Biochemist: Which surface of the target does this binder cover? The target is snaclec lebecin subunit beta from Macrovipera lebetinus, and the design is a 94-residue minibinder.

Target: DCPSDWSSDEEHCYYVFFLLFTWEEAAKFCTQQANGGHLVSIESVEEAEFVAQLISENIKTSADYVWIGLWNQRKAPYCVSKWTDGSSVIYKNVIERFIKNCFGLEKETNYRTWFNLSCGDDYPFVCKSPA

Starting binder: MKELLKKVLKKFLEQIDEVVEEYVKRFGKDEKGKEEAKKIVKEKIESMAKGVEEGDTINDIYEKLYEKFKKGGNLELFKVVQLRLWLIFKELKQ

In silico complex, binder last:
């Protein structure tokens, strides 16, 4: 059985949260809301349509993107550094610290296409758990 | 649901000082910013409580409040407000 007010496709439970969290905050939040909860994964066309419909029913007007549980860790090369004396040098960009590409569903396609987003932006999200 | 949402909003108002203190701490506001934040939150939450409609869900309330806070340039404040509303909602739904 699903938690109260969660939607079921008989295999999993889903809940759309209109709470504006970064990707990491949303992921952590999902683990706290249901046993085995995580940001939604989409494993089939049928699941994609179910999730898209659920989002459309729960978010009426405002969110251009909705977080899903897909992410990738980009291995950042170093980048150019500057000396404090004003010299131009090829600097290593060691400050690209763990900019991880995260993904959300796009409102423009009625939540059917995945878009690569900055993980630090704030969006609503969908949690998924086992039934 | 309408009556639960009204209770959530009413209970939020009872905790407004705690919400504003959390906002001040999180975003480094001074006393003037604190007083302005309290006024904004009180006004918007009271207005929302009067405007809860049949069929509204908690997400509808969040979305409507988001729009009101965004319009006023107050999204940092909304981030604190939304979390407290969720905690109250979860508590009262039990």
């Amino acid at each position: 059985d699903c938690p109260s007010d969660w939607s079921s496709d008989e295999e999993h439970c889903y809940y759309v949260f209109f709470l504006l969290f970064t990707w990491e905050e949303a992921a952590k939040f999902c683990t706290q809301q249901a046993n085995g909860g995580h940001l939604v994964s989409i494993e089939s066309v049928e699941e994609a349509e179910f999730v898209a419909q659920l989002i459309s029913e729960n978010i009426k007007t405002s969110a251009d993107y909705v977080w899903i549980g897909l992410w990738n860790q980009r291995k950042a090369p170093y980048c150019v550094s500057k000396w404090t004396d004003g010299s131009s040098v090829i600097y290593k960009n060691v400050i690209e610290r763990f900019i991880k590409n995260c993904f959300g569903l796009e409102k423009e396609t009625n939540y059917r296409t995945w878009f690569n987003l900055s993980c630090g932006d704030d969006y609503p999200f969908v949690c998924k758990s086992p039934a | 649901m309408k009556e639960l949402l009204k209770k959530v909003l009413k209970k939020f108002l009872e905790q407004i000082d705690e919400v504003v203190e959390e906002y001040v701490k999180r975003f480094g506001k001074d006393e003037k910013g604190k007083e302005e934040a309290k006024k904004i939150v009180k006004e918007k939450i009271e207005s929302m409580a009067k405007g809860v409609e049949e069929g509204d869900t908690i997400n509808d309330i969040y979305e409507k409040l988001y729009e009101k806070f965004k319009k006023g340039g107050n999204l940092e404040l909304f981030k604190v407000v939304q979390l407290r509303l969720w905690l109250i909602f979860k508590e009262l739904k039990q």

Structural biologist: Its third and fourth helices cover the target's hydrophobic stretch from Phe17 to Phe21, a neighbouring helix, and the loop from Lys60 to Ser62. Every structure and every gain, loss or tie here is computed rather than measured.

Biochemist: Do E63N and E67Q make it a weaker binder?

Structural biologist: Yes, it is predicted to be weaker. The binder's Glu63 hydrogen-bonds along the backbone of target Lys60, Thr61 and Ser62. The shorter Asn63 bonds to target Asn58 and the Thr61 side chain, while Gln67 loses the bond to Ser62.

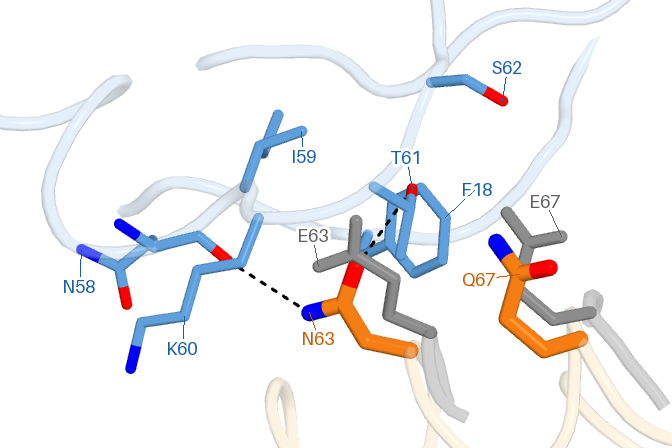
E63N and E67Q, with old side chains gray, new ones orange, and target residues, including Thr61 and Ser62, blue. Dashes in these pictures mark polar contacts in a single prediction; the description keeps to bonds found in a majority of the models.

Biochemist: If I introduce D60Q and K93Q, does binding go down?

Structural biologist: Yes, predicted binding drops. Neutral glutamines give up salt bridges to target Lys60 and Asp5, and a hydrogen bond to Asp5 apparently cannot compensate.

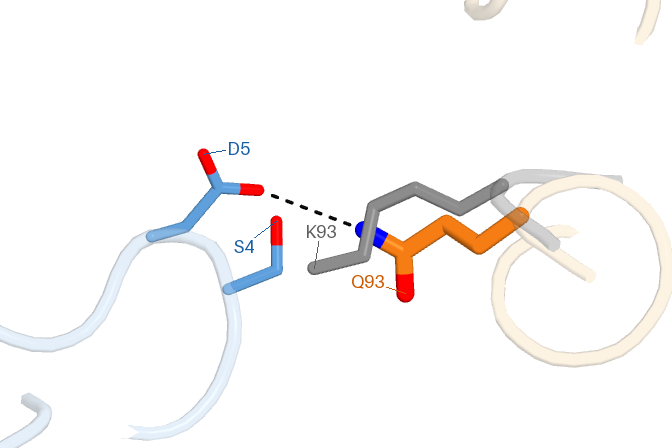
K93Q beside target Ser4 and Asp5.

Biochemist: Is E63T with Y66L a gain or a loss?

Structural biologist: A large predicted loss. Thr63 touches target Phe18 but makes no loop hydrogen bonds, and Leu66 keeps target Phe18 and Leu20 but no longer reaches Ser62.

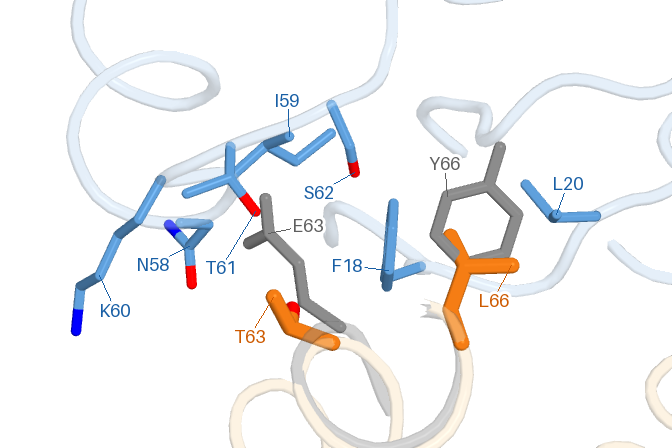
E63T and Y66L with target Phe18, Leu20 and Ser62.

Biochemist: Would N59Y and K79Y weaken the binder?

Structural biologist: Probably, the prediction says. The binder shifts, and the tyrosines trade backbone bonds to target Val16 and Phe18 and a salt bridge to Asp122 for packing and other hydrogen bonds.

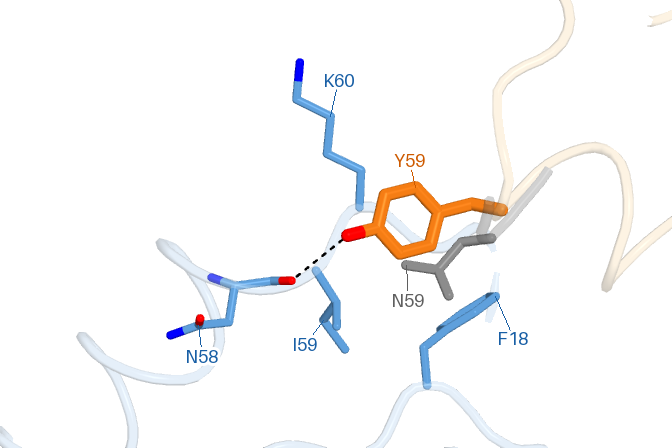
N59Y near target Phe18, Ile59 and Lys60, with the old binder overlaid on the new pose.

Biochemist: Does binding fall with Q82W and W86I?

Structural biologist: Yes, sharply in the model. Gln82 ordinarily bonds to the backbone of target Leu20, while Trp86 lies against target Phe17, Phe29 and Gln33. The mutant cannot be placed reliably, so its contacts are unknown.

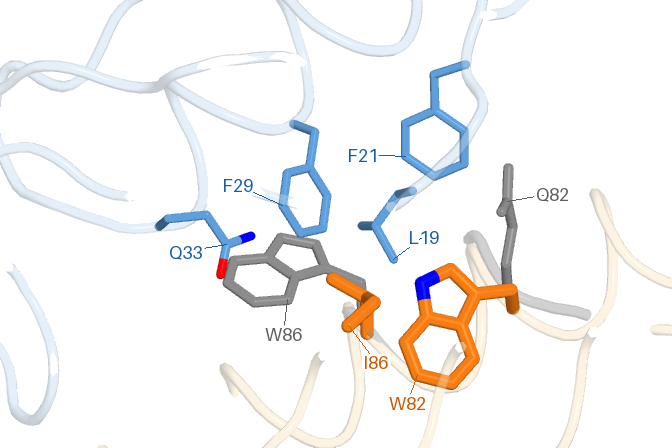
Q82W and W86I near target Leu19 and Phe29, with the binders overlaid.

Biochemist: Gain or loss for E63N with Q82M?

Structural biologist: Seemingly neither, a computed wash. Met82 loses the bond to target Leu20 but still rests against Leu19 and Leu20, and Asn63 finds the backbone of target Asn58 and Lys60.

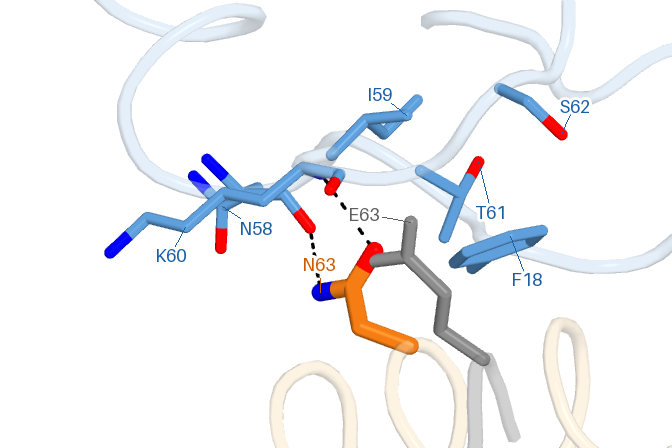
E63N beside target Asn58 and Lys60.

Biochemist: Is the Y66L, W86V mutant a weaker binder?

Structural biologist: Yes, far weaker by prediction, with no dependable pose. Both mutations remove aromatic rings lying against target phenylalanines, so lost hydrophobic coverage is a plausible cause.

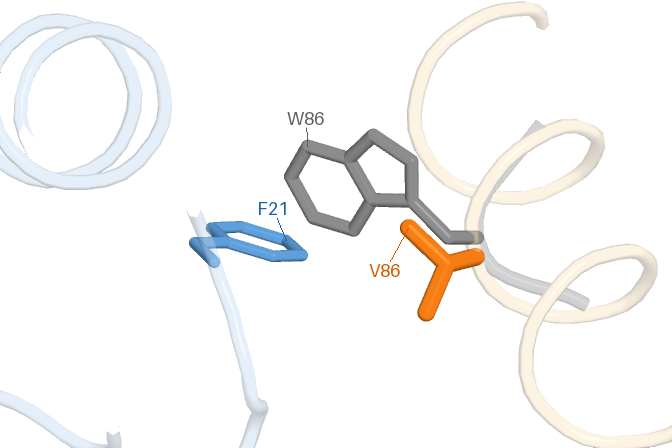
W86V near target Phe21, with the binders overlaid.

Biochemist: With N59Y and E63L, does binding go down?

Structural biologist: No, predicted binding rises slightly, making this the running best. In a shifted pose, Tyr59 nestles among target Phe18, Leu20, Thr61, Ala63 and Pro124, and Leu63 meets target Leu20. That packing may offset the lost hydrogen bonds.

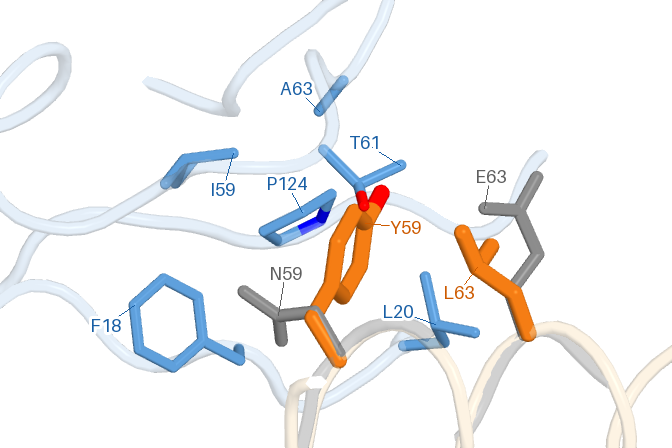
N59Y and E63L among target Phe18, Leu20 and Pro124, with the binders overlaid.

Biochemist: From there, is Y59N with Y62L a gain or a loss?

Structural biologist: A slight predicted gain, and both carry forward. The pose shifts again, and Asn59 recovers its backbone bonds to target Val16 and Phe18. The binder's Asp60 pairs again with target Lys60, while Leu62 keeps target Phe18 but lets go of Leu19.

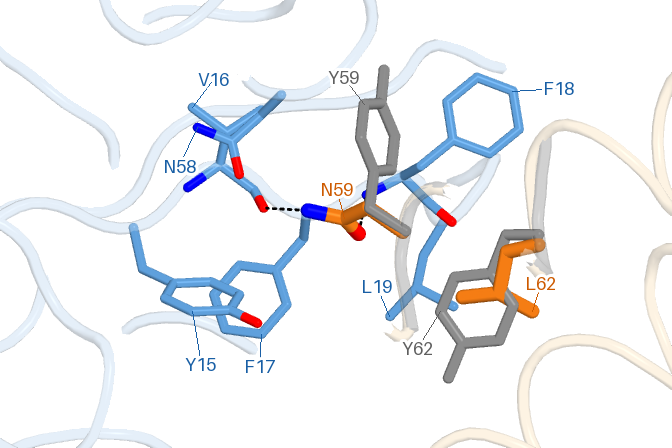
Y59N and Y62L near target Val16, Phe18 and Leu19, with the binders overlaid.

Biochemist: Do D60T and W86L weaken that design?

Structural biologist: Yes, greatly in the prediction, and its placement becomes uncertain. Threonine lacks the charge that pairs with target Lys60, and leucine probably cannot span target Phe17, Leu19 and Phe29 as tryptophan does.

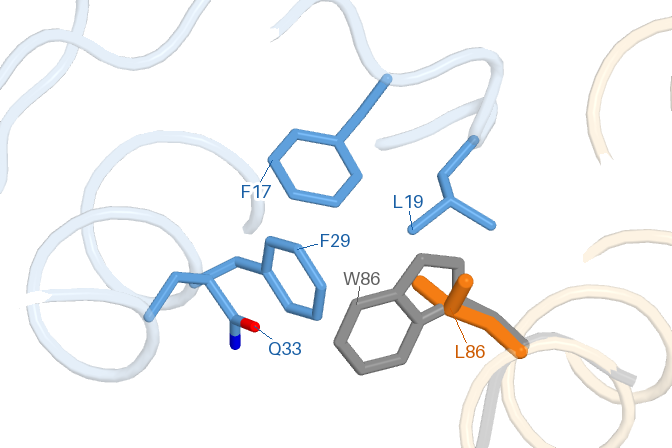
W86L with target Phe17, Leu19 and Phe29.

Biochemist: Does binding drop with Q82F and W86F?

Structural biologist: Yes, modelled binding drops steeply, again without a trustworthy pose. Phenylalanine cannot make glutamine's bond to target Leu20, and keeping an aromatic ring at binder position 86 does not rescue this pair.

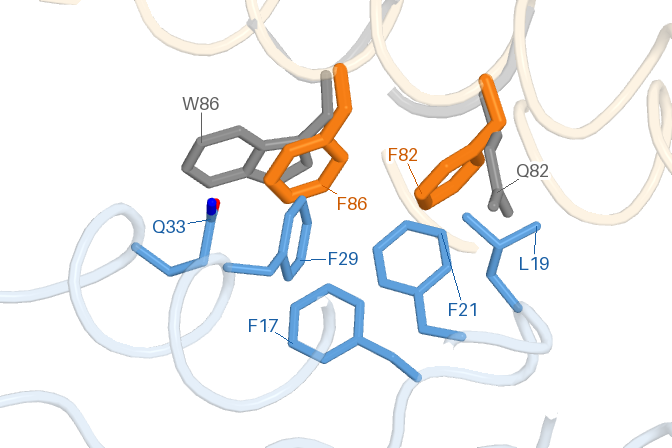
Q82F and W86F near target Phe17, Leu19 and Phe29, with the binders overlaid.

Biochemist: Would you call I58L with F78Y a gain or a loss?

Structural biologist: A predicted loss. Leu58 gives up a glancing contact with target Tyr15, and Tyr78 still meets target Leu20. Such small contact changes leave the result unexplained.

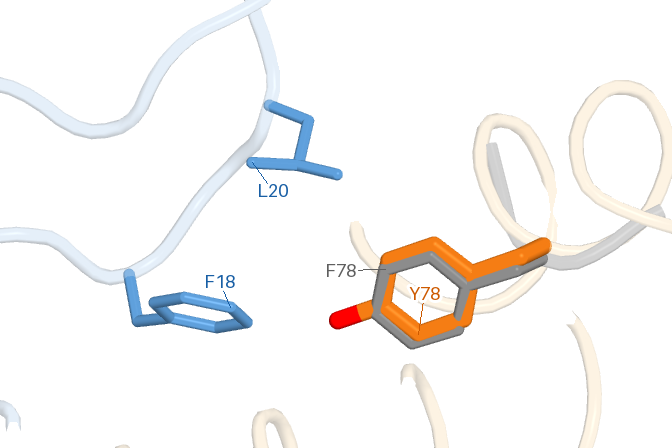
F78Y beside target Phe18 and Leu20.

Biochemist: Is the binder weaker with L63N and Q82L?

Structural biologist: Yes, much weaker in the model. Asn63 gains backbone bonds to target Lys60 and Thr61, but Leu82 cannot bond to target Leu20, and the binder's Asn59 loses its hold on target Val16 and Phe18.

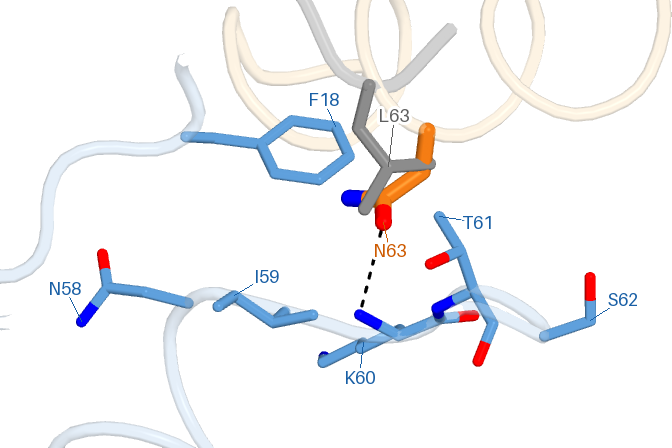
L63N with target Phe18, Lys60 and Thr61.

Biochemist: If I introduce L63M and W86V, does binding fall?

Structural biologist: Predicted binding probably falls. Met63 keeps leucine's contacts with target Phe18 and Ile59, whereas the small Val86 retains target Leu19 but loses Phe17 and Phe29.

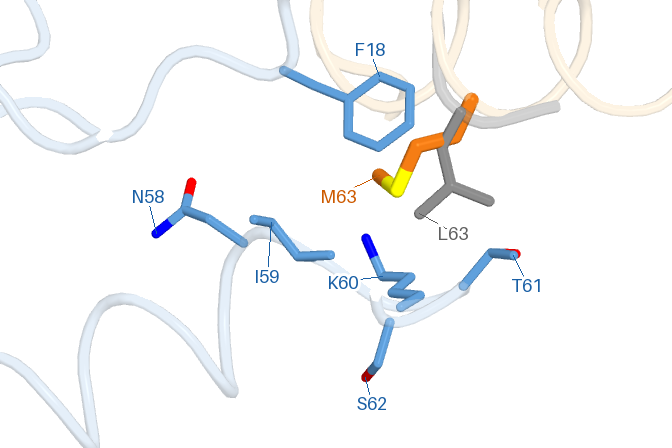
L63M near target Phe18, Ile59 and Lys60.

Biochemist: And K42E with L63E, gain or loss?

Structural biologist: A predicted gain, and the new running best. Glu63 restores backbone bonds to target Lys60, Thr61 and Ser62, which leucine's side chain cannot make. Binder position 42 has no stable target contact before or after, though it may still contribute.

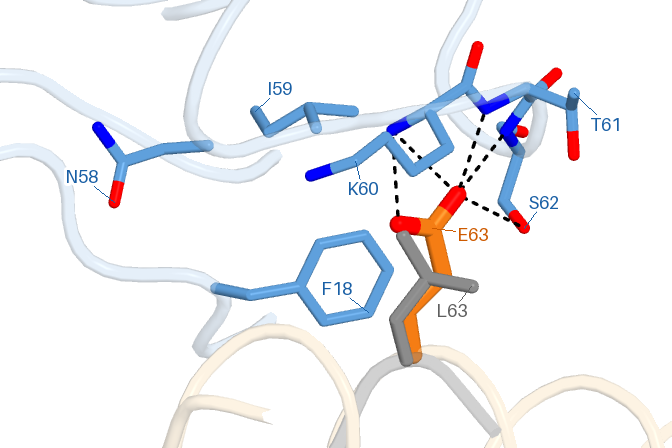
L63E beside target Lys60, Thr61 and Ser62.

Biochemist: Do N59S and L83I make a weaker binder?

Structural biologist: Yes, weaker as computed. Ser59 bonds to the backbone of target Asn58 but misses Val16 and Phe18, perhaps because a hydroxyl cannot stand in for an amide. Ile83 gains packing against target Phe21.

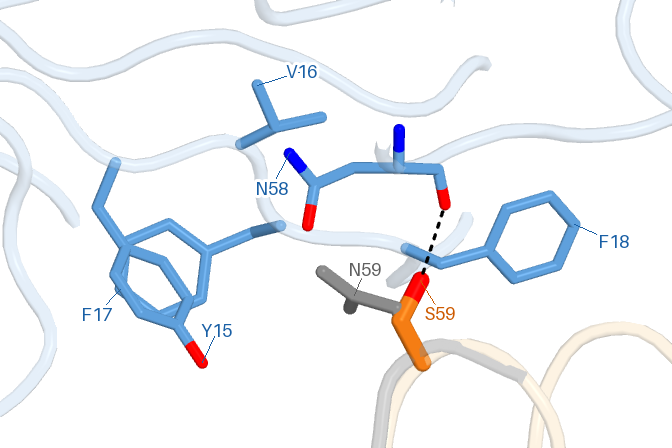
N59S with target Val16, Phe18 and Asn58.

Biochemist: Does binding go down with N59V and E63F?

Structural biologist: Yes, it is expected to drop. Both side chains lose their hydrogen bonds and the binder shifts, leaving Val59 against target Phe18 and Thr61, and Phe63 against only target Ser62.

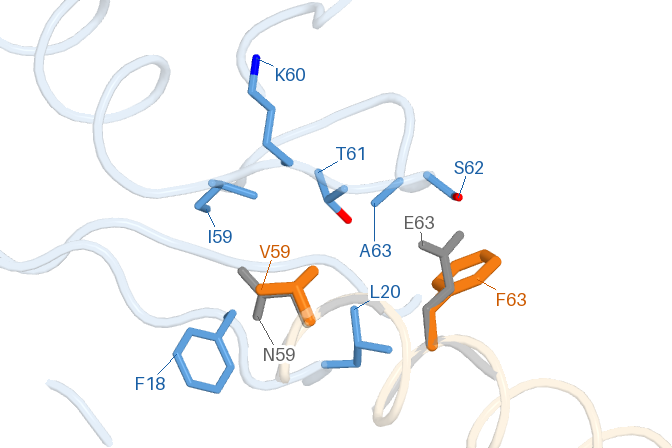
N59V and E63F near target Phe18, Thr61 and Ser62, with the binders overlaid.

Biochemist: Is E63Q with F78Y a gain or a loss?

Structural biologist: Neither, as predicted binding is about level. Gln63 still bonds to the target loop's backbone, suggesting that charge is dispensable there, and Tyr78 keeps the contact with target Leu20.

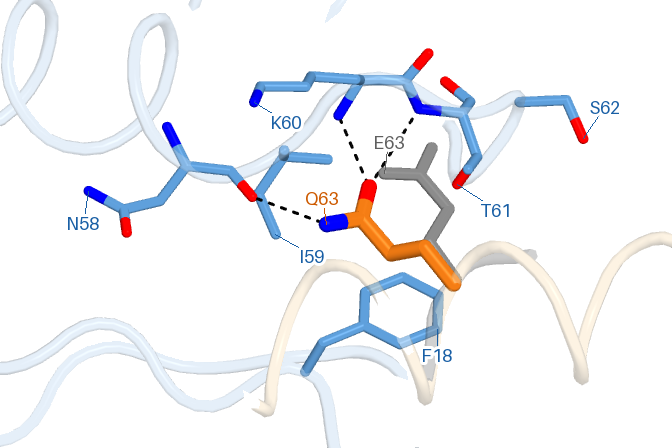
E63Q beside target Asn58, Lys60 and Thr61.

Biochemist: Which design comes out best overall?

Structural biologist: The one carrying K42E and Y62L, with positions 59 and 63 back to their starting residues. It is predicted to bind far better than the start, with a confidently modelled interface, although neither mutation is assessed alone.

Final binder: MKELLKKVLKKFLEQIDEVVEEYVKRFGKDEKGKEEAKKIVEEKIESMAKGVEEGDTINDILEKLYEKFKKGGNLELFKVVQLRLWLIFKELKQ

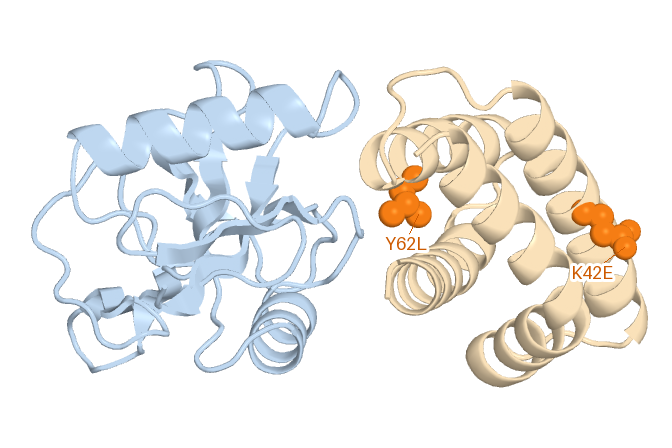
The final complex, with the target pale blue, the binder pale orange, and K42E and Y62L as orange spheres.

Biochemist: So what does this target want from a binder?

Structural biologist: The predictions favor hydrophobic cover combined with hydrogen bonds to the target's backbone. On the binder's third helix, that means Asn59 bonding to target Val16 and Phe18, Leu62 and Tyr66 covering Phe18, and glutamate or glutamine at 63 reaching the loop around target Thr61. On the fourth, it means Phe78 and Gln82 against target Leu20, and the broad ring of Trp86 across target Tyr15, Phe17, Leu19 and Phe29. The binder's Asp60, Lys79 and Lys93 add salt bridges to target Lys60, Asp122 and Asp5, respectively.

They argue most against shrinking Trp86, since every such mutant fares worse or probably worse, though always alongside another mutation. Mutants with leucine at 66, or leucine or an aromatic at 82, also fare badly. Trading hydrogen bonds for packing is sometimes tolerated, as with Met82 or the Tyr59 and Leu63 pair, but the best predicted design keeps all three positions polar.